# Minibinder mutations against a hemerythrin-like protein

The target is a hemerythrin-like domain-containing protein from Actinomycetes.

Target sequence: MCEYCGCRSIDLIGRFSEEHYSVVDRLGDFGRAVATGDLDKVGHSGTELANLLWPHTKAEEAGLFHEMRKDPDFAPTIDSLCDEHASLDEQLERIIDGDLAEYPAFERALRNHIDHEENGLFPAAAVGIDGPTWETINQLTHDFDHAEGIDHSHDGQHGEGLGERAHPTPHHP

Starting binder: SEEENKEFLRALRKITKKLIKKFLEKHGGKGDSEKVRRLRKLLDQDDIDDEKFQEIIRAFRELIA

The predicted pose of the binder on its target:
């Protein structure tokens, strides 16, 4: 019998899953921009995708991955997912920089990564993480969100279910 | 690749099933005996596809609700 109240921990998985929908929507916009061959459109759309993807993947790493990596059964899988995050960031940068032929491989990699989380990791987390650990995960995720100025309210007008950044992006146009 | 994606999911699902079995070893005598029996039957399956895995997760979450 589960003594843990999992409402907040379920909300975090729900948040990350909802963020996946937003990322996939932006991926579609990015793909349409790539199809035009217009490098200004690709740069704009790719940057919008990066601005959704980076806060999402870093929030996952700050709490959920950090805590799950402590279990030796999960550590290799978590390391693989972190490698996927890094590889996706690098591919996206190259496409934004003009390597448009990489888009089909990037799309496949991003969709596969989301599948790994939705159909593999999130069920494992829902089964394997106890209440005190969920409290730690939620706090670490909250701390990351606040350090980056992210508001994860679902009724926000910007970013549909994603947080609002308070500080500027790391690059200058 | 599609094969690498399937292998990733299989590995993670094997770990998840192991965790459910450990839970049942520790707590299975205290839960609803019908729900426990159903979950054990689902866990005995080999070659779990997406639908079967989701059924296992749903059955587990119903047990601990």
């Amino acid at each position: 019998m589960c003594e843990y109240c999992g409402c907040r921990s379920i909300d975090l998985i729900g948040r990350f899953s909802e963020e996946h929908y937003s990322v996939v929507d932006r991926l579609g916009d990015f793909g349409r921009a790539v199809a035009t061959g217009d490098l200004d459109k690709v740069g704009h759309s790719g940057t919008e995708l990066a601005n959704l993807l980076w806060p999402h993947t870093k929030a996952e790493e700050a709490g959920l991955f950090h805590e799950m990596r402590k279990d030796p059964d999960f550590a290799p899988t978590i390391d693989s997912l972190c490698d996927e995050h890094a590889s996706l960031d690098e591919q996206l940068e190259r496409i934004i920089d003009g390597d448009l032929a990489e888009y089909p491989a990037f799309e496949r990699a991003l969709r596969n990564h989301i599948d790994h989380e939705e159909n593999g990791l999130f069920p494992a987390a829902a089964v394997g993480i106890d209440g005190p650990t969920w409290e730690t995960i939620n706090q670490l995720t909250h701390d990351f969100d606040h350090a980056e100025g992210i508001d994860h309210s679902h009724d926000g007008q910007h970013g549909e279910g994603l947080g609002e950044r308070a500080h500027p992006t790391p690059h200058h146009p | 690749s599609e094969e690498e994606n399937k292998e990733f999911l299989r590995a993670l699902r094997k770990i998840t099933k192991k965790l459910i079995k450990k839970f049942l070893e520790k707590h299975g005598g205290k839960g609803d005996s019908e729900k426990v029996r159903r979950l054990r039957k689902l866990l005995d399956q080999d070659d779990i596809d997406d639908e079967k895995f989701q059924e296992i997760i749903r059955a587990f979450r119903e047990l601990i609700a």

All structures and outcomes here are computed predictions, not laboratory measurements.

## Round 1: Serine at 5, asparagine at 61

Problem: The binder gets serine in place of Asn5 (helix 1), which hydrogen-bonds to target Asp115 and His116, and asparagine in place of Arg61 (helix 3), which grazes target Ile10. What happens?

Solution: The variant scores about level with the starting design, which remains the baseline. Ser5 bonds to and rests against target His116, perhaps offsetting the lost Asp115 bond.

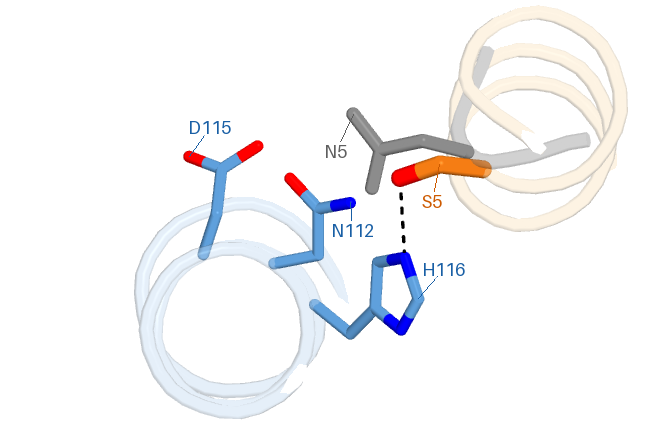
Serine in place of binder Asn5 near target Asn112, Asp115 and His116, with the old side chain gray, the new orange and target residues blue. The close-ups each come from a single predicted structure, whose polar contacts are dashed; the text counts only contacts that most of the models share.

## Round 2: Alanine at 19

Problem: Binder Leu19, in helix 1, lies against target Phe74. How does alanine in its place fare?

Solution: Predicted affinity falls, and leucine stays. Ala19 only brushes target Val127 and Gly128; its methyl group is probably too short to cover Phe74.

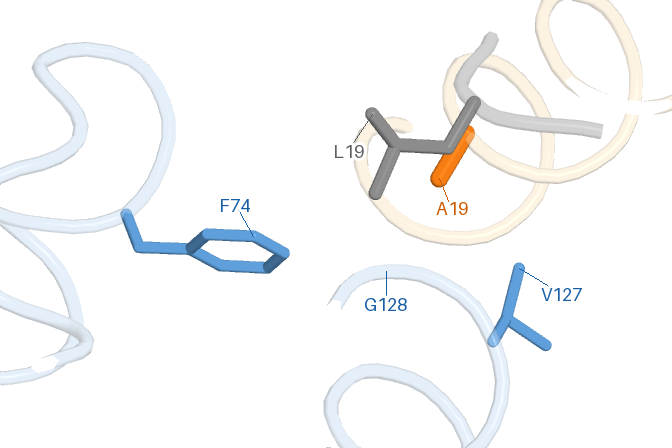
Alanine in place of binder Leu19, with target Phe74, Val127 and Gly128.

## Round 3: Methionine at 8 and 9

Problem: In helix 1, binder Phe8 contacts target Thr77, Leu81 and His116, while Leu9 contacts target Asp115, His116 and Asn119. What follows from methionine in place of each?

Solution: A predicted loss, so neither is kept. Met8 trades target Thr77 for Ser80, Met9 loses Asp115, and neighboring contacts disappear. Flexible chains may seat the helix less firmly.

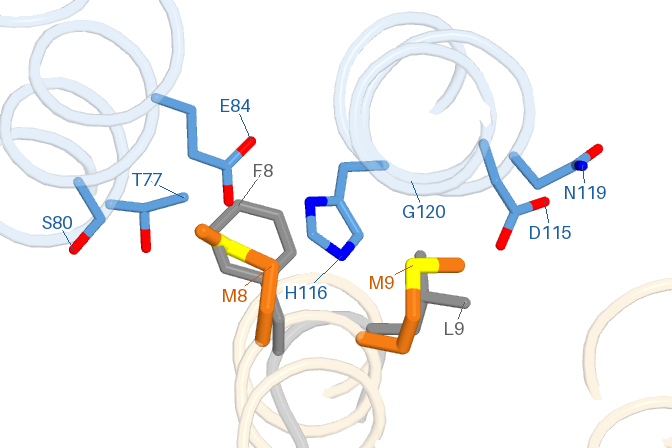
Methionines in place of binder Phe8 and Leu9, with target Thr77, Ser80, His116 and Asn119.

## Round 4: Valine at 8, asparagine at 53

Problem: Consider valine in place of binder Phe8, which spans target Thr77, Leu81 and His116, and asparagine in place of Phe53 (helix 3), which covers target Pro123. How do they compare?

Solution: The pair scores below the baseline and is dropped. Val8 reaches only target His116, and Asn53 hardly meets Asn119. Losing either ring's nonpolar surface could be responsible.

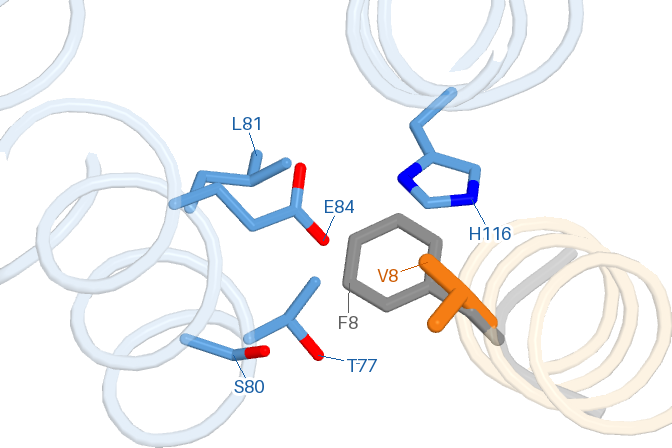
Valine in place of binder Phe8, with target Thr77, Leu81 and His116.

## Round 5: Asparagine at 8, histidine at 57

Problem: The binder takes asparagine in place of Phe8, beside target Thr77, Leu81 and His116, and histidine in place of Ile57 (helix 3), against target Pro123. What is predicted?

Solution: A large predicted loss leaves the baseline unchanged. The binder cannot be placed reliably, so its contacts are unknown. Burying polar groups at either site is plausibly costly.

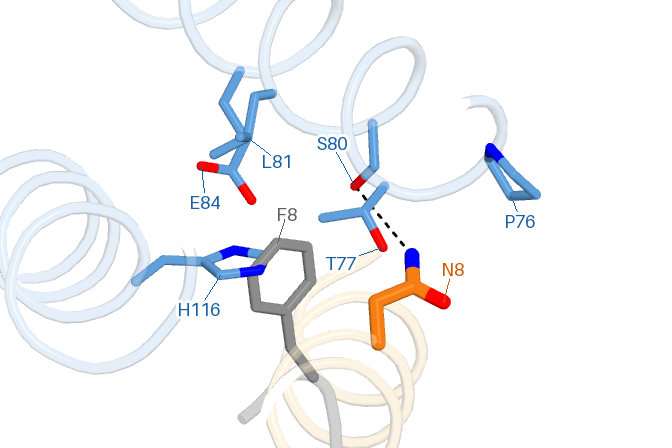
Asparagine in place of binder Phe8, with target Thr77, Leu81 and His116.

## Round 6: Lysine at 19

Problem: What does lysine in place of binder Leu19, the residue against target Phe74, do?

Solution: Predicted affinity rises, making this the new baseline. Lys19 forms salt bridges with Asp71 and Asp73 in a target loop while still touching Phe74. Lysine seems to suit both features, offering a hydrocarbon stem for the ring and a positive tip for the acids.

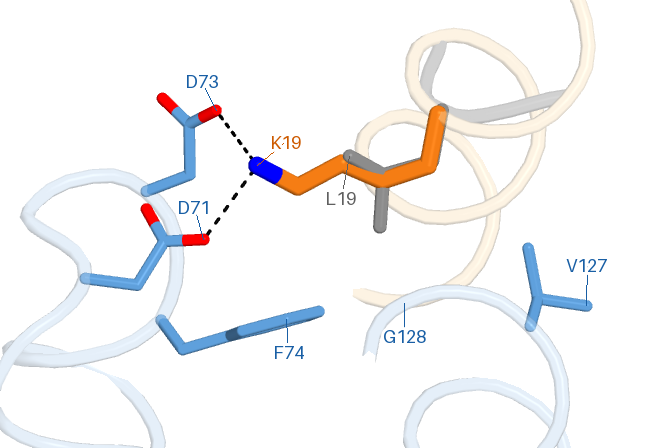
Lysine in place of binder Leu19, with target Asp71, Asp73 and Phe74.

## Round 7: Leucine at 8, lysine at 12

Problem: Binder Phe8 meets target Thr77, Leu81 and His116; Leu12, one turn along, meets target Phe74, Thr77, Gly120 and Leu121. How does leucine in place of Phe8, with lysine in place of Leu12, perform?

Solution: It scores far below the baseline and is discarded. No dependable binding arrangement emerges. A charge in this largely nonpolar patch is a likely cause, though the missing ring may also matter.

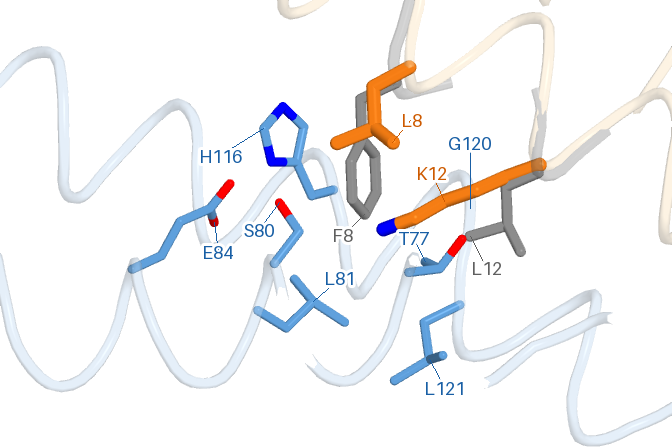
Lysine and leucine in place of binder Leu12 and Phe8, overlaid on the earlier design's pose, with target Thr77, Leu81, His116 and Leu121.

## Round 8: Arginine at 19, tryptophan at 61

Problem: Binder Lys19 engages target Asp71, Asp73 and Phe74, and Arg61 leans on target Ile10. What comes of arginine in place of Lys19 and tryptophan in place of Arg61?

Solution: The variant is expected to be a weaker binder and is set aside. Arg19 keeps both salt bridges but leaves target Phe74, and binder Lys18 loses its bridge to target Asp73. These losses may outweigh Trp61's contacts with target Gly6, Ile10 and Ala126, unless tryptophan itself is unfavorable.

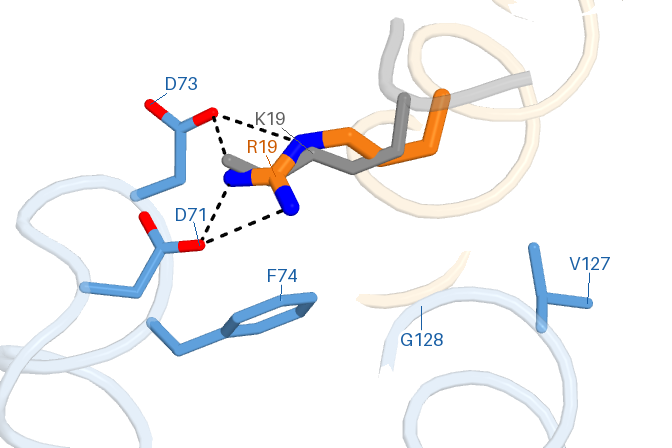
Arginine in place of binder Lys19, with target Asp71, Asp73 and Phe74.

## Round 9: Glutamine at 13

Problem: In the baseline, binder Arg13 (helix 1) just skims target Asn119. Does glutamine in its place matter?

Solution: Predicted affinity holds steady, and arginine stays. Gln13 makes the same faint contact, suggesting that the charge contributes little.

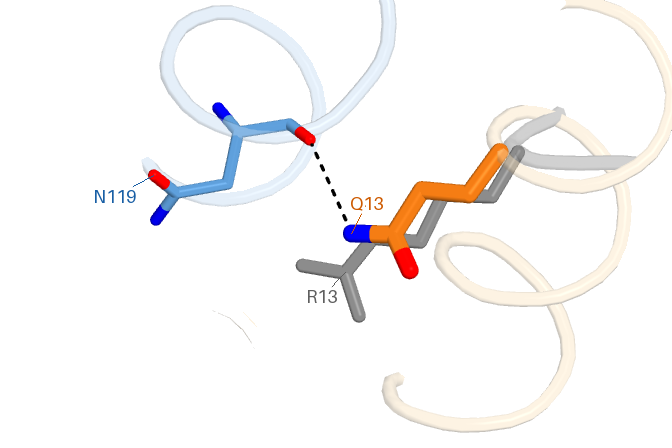
Glutamine in place of binder Arg13, with target Asn119.

## Round 10: Isoleucine at 12, tyrosine at 60

Problem: The binder receives isoleucine in place of Leu12, which touches target Phe74, Thr77, Gly120 and Leu121, and tyrosine in place of Phe60 (helix 3), which touches target Val127. What results?

Solution: A predicted gain, and both mutations join the baseline. Ile12 exchanges target Phe74 for Ala124, Tyr60 retains Val127, and binder Asn5 gains a hydrogen bond to target Asn112. Isoleucine's branching may fit better, but neither mutation can be credited alone.

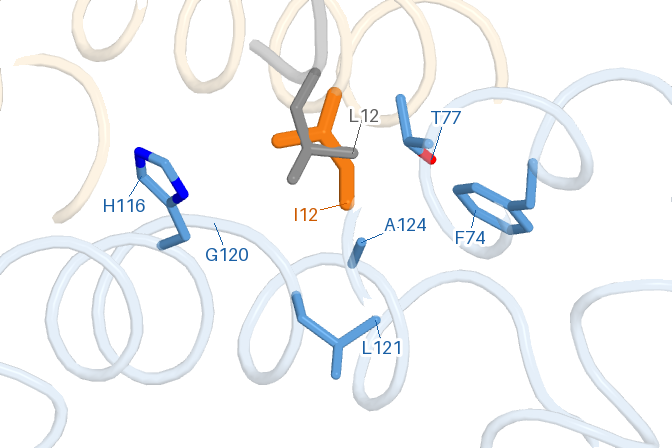
Isoleucine in place of binder Leu12, with target Phe74, Thr77, Gly120, Leu121 and Ala124.

## Round 11: Serine at 5, methionine at 57

Problem: Binder Asn5 now hydrogen-bonds to target Asn112 and His116, while Ile57 contacts target Cys5 and Pro123. What about serine in place of Asn5 and methionine in place of Ile57?

Solution: The pair scores above the baseline and is carried forward. Ser5 holds target His116, and Met57 leaves Cys5 to span Pro123 and Val127. Methionine's reach may help, given that serine brought no gain in round 1, but neither is tested alone.

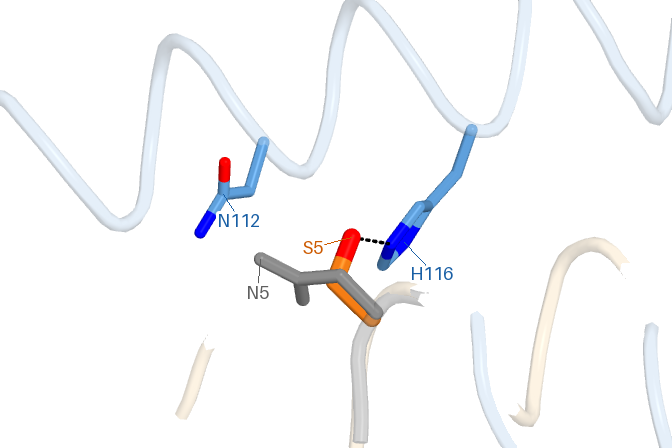
Serine in place of binder Asn5, with target Asn112 and His116.

## Round 12: Proline at 33

Problem: Binder Ser33 sits in a loop without lasting target contact. What does proline in its place change?

Solution: The prediction is essentially unchanged, so serine remains. Pro33 also stays clear of the target, and any loop stiffening brings no evident benefit.

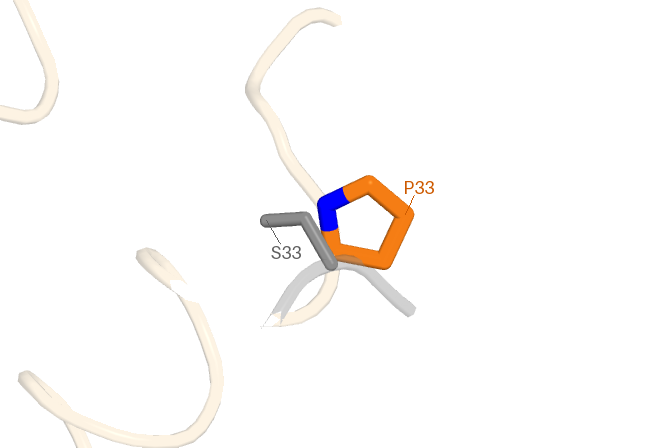
Proline in place of binder Ser33, with no target residue close enough to draw.

## Round 13: Leucine at 12, isoleucine at 18

Problem: Binder Ile12 contacts target Thr77, Gly120, Leu121 and Ala124, and Lys18 (helix 1) pairs with target Asp73. How do leucine in place of Ile12 and isoleucine in place of Lys18 fare?

Solution: Predicted affinity falls, and the baseline stands. Leu12 regains target Phe74 but loses Ala124, while Ile18 finds no stable partner. The missing salt bridge, the altered fit or both could explain it.

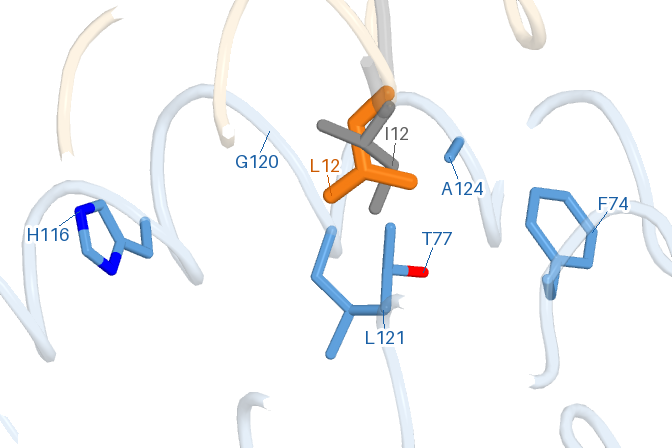
Leucine in place of binder Ile12, with target Phe74, Thr77, Leu121 and Ala124.

## Round 14: Isoleucine at 60

Problem: Binder Tyr60 rests on target Val127. What is the effect of isoleucine in its place?

Solution: This is expected to be a much weaker binder, so tyrosine stays. Ile60 scarcely reaches target Val127, and binder Thr16 and Met57 lose hold of it too. An aromatic ring probably supports this whole cluster.

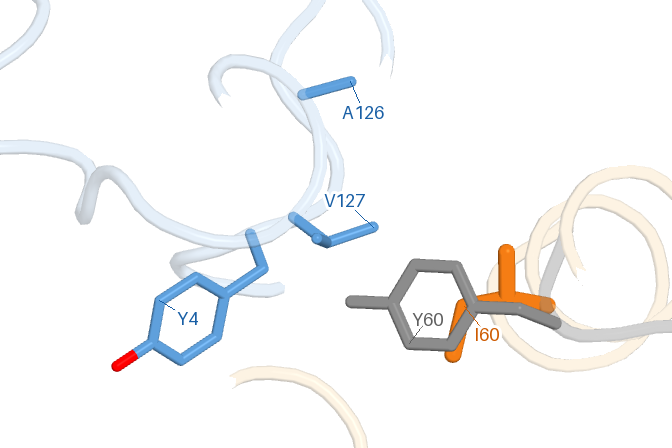
Isoleucine in place of binder Tyr60, with target Tyr4, Ala126 and Val127.

## Round 15: Glutamine at 13 and 50

Problem: Binder Arg13 now hydrogen-bonds to the backbone of target Asn119, while Asp50 (helix 3) has no consistent contact. What does glutamine in place of each do?

Solution: The variant scores about even and is not adopted. Gln13 preserves the bond, and Gln50 adds a contact with target Asn119 that apparently counts for little.

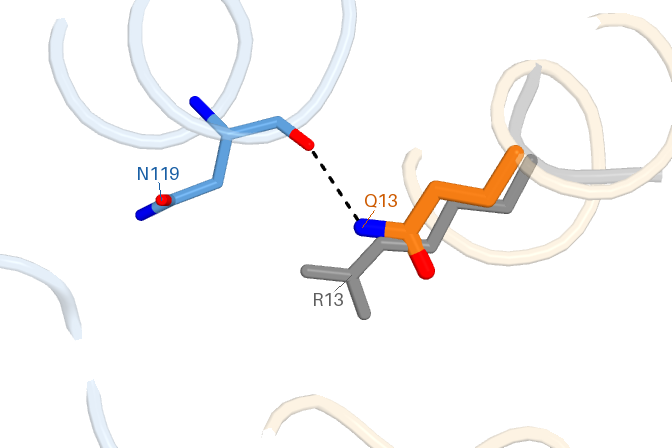
Glutamine in place of binder Arg13, with target Asn119.

## Round 16: Leucine at 64

Problem: Binder Ile64, late in helix 3, grazes target Cys2. How does leucine in its place compare?

Solution: Predicted affinity is about the same, and isoleucine stays. Leu64 merely brushes target Met1, so this position appears peripheral.

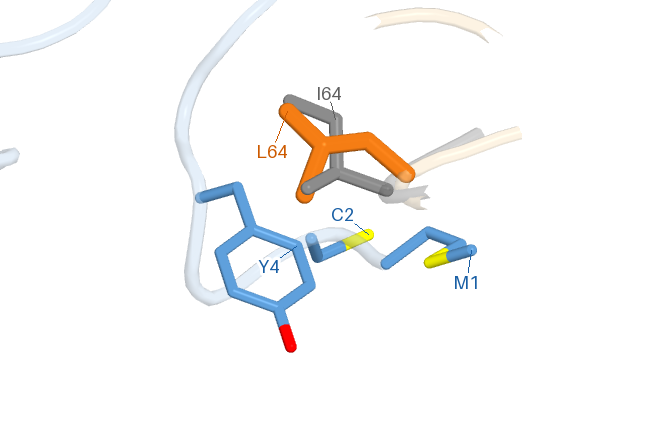
Leucine in place of binder Ile64, with target Met1, Cys2 and Tyr4.

## What the predictions favor

The best design comes from round 11 and carries Ser5, Ile12, Lys19, Met57 and Tyr60. It scores far above the start, with a confidently modelled interface.

Final binder: SEEESKEFLRAIRKITKKKIKKFLEKHGGKGDSEKVRRLRKLLDQDDIDDEKFQEIMRAYRELIA

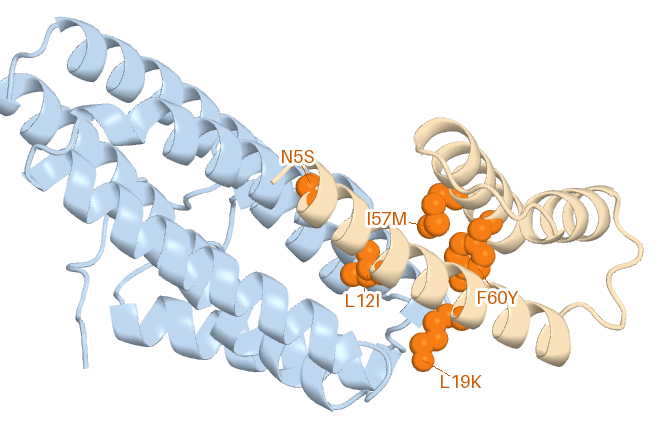
The final complex, with the target pale blue, the binder pale orange and side chains differing from the start as orange spheres.

Along binder helix 1, the predictions favor a nonpolar face: Phe8 against target Thr77, Ser80, Leu81 and His116, Leu9 beside it, and Ile12 against target Gly120, Leu121 and Ala124. Binder Ser5 supplies a hydrogen bond to target His116. Lysines at 18 and 19 complement target Asp71 and Asp73, with Lys19 also covering Phe74. On helix 3, binder Phe53, Met57 and an aromatic residue at 60 cover target Pro123 and Val127.

Binder positions 13, 33, 50 and 64 tolerate the mutations tried. The predictions argue against shortening residue 19 or removing the ring at 60. Less certainly, since these mutations come in pairs, they discourage replacing Phe8 or Lys18 and putting polar or charged side chains at 12, 53 or 57.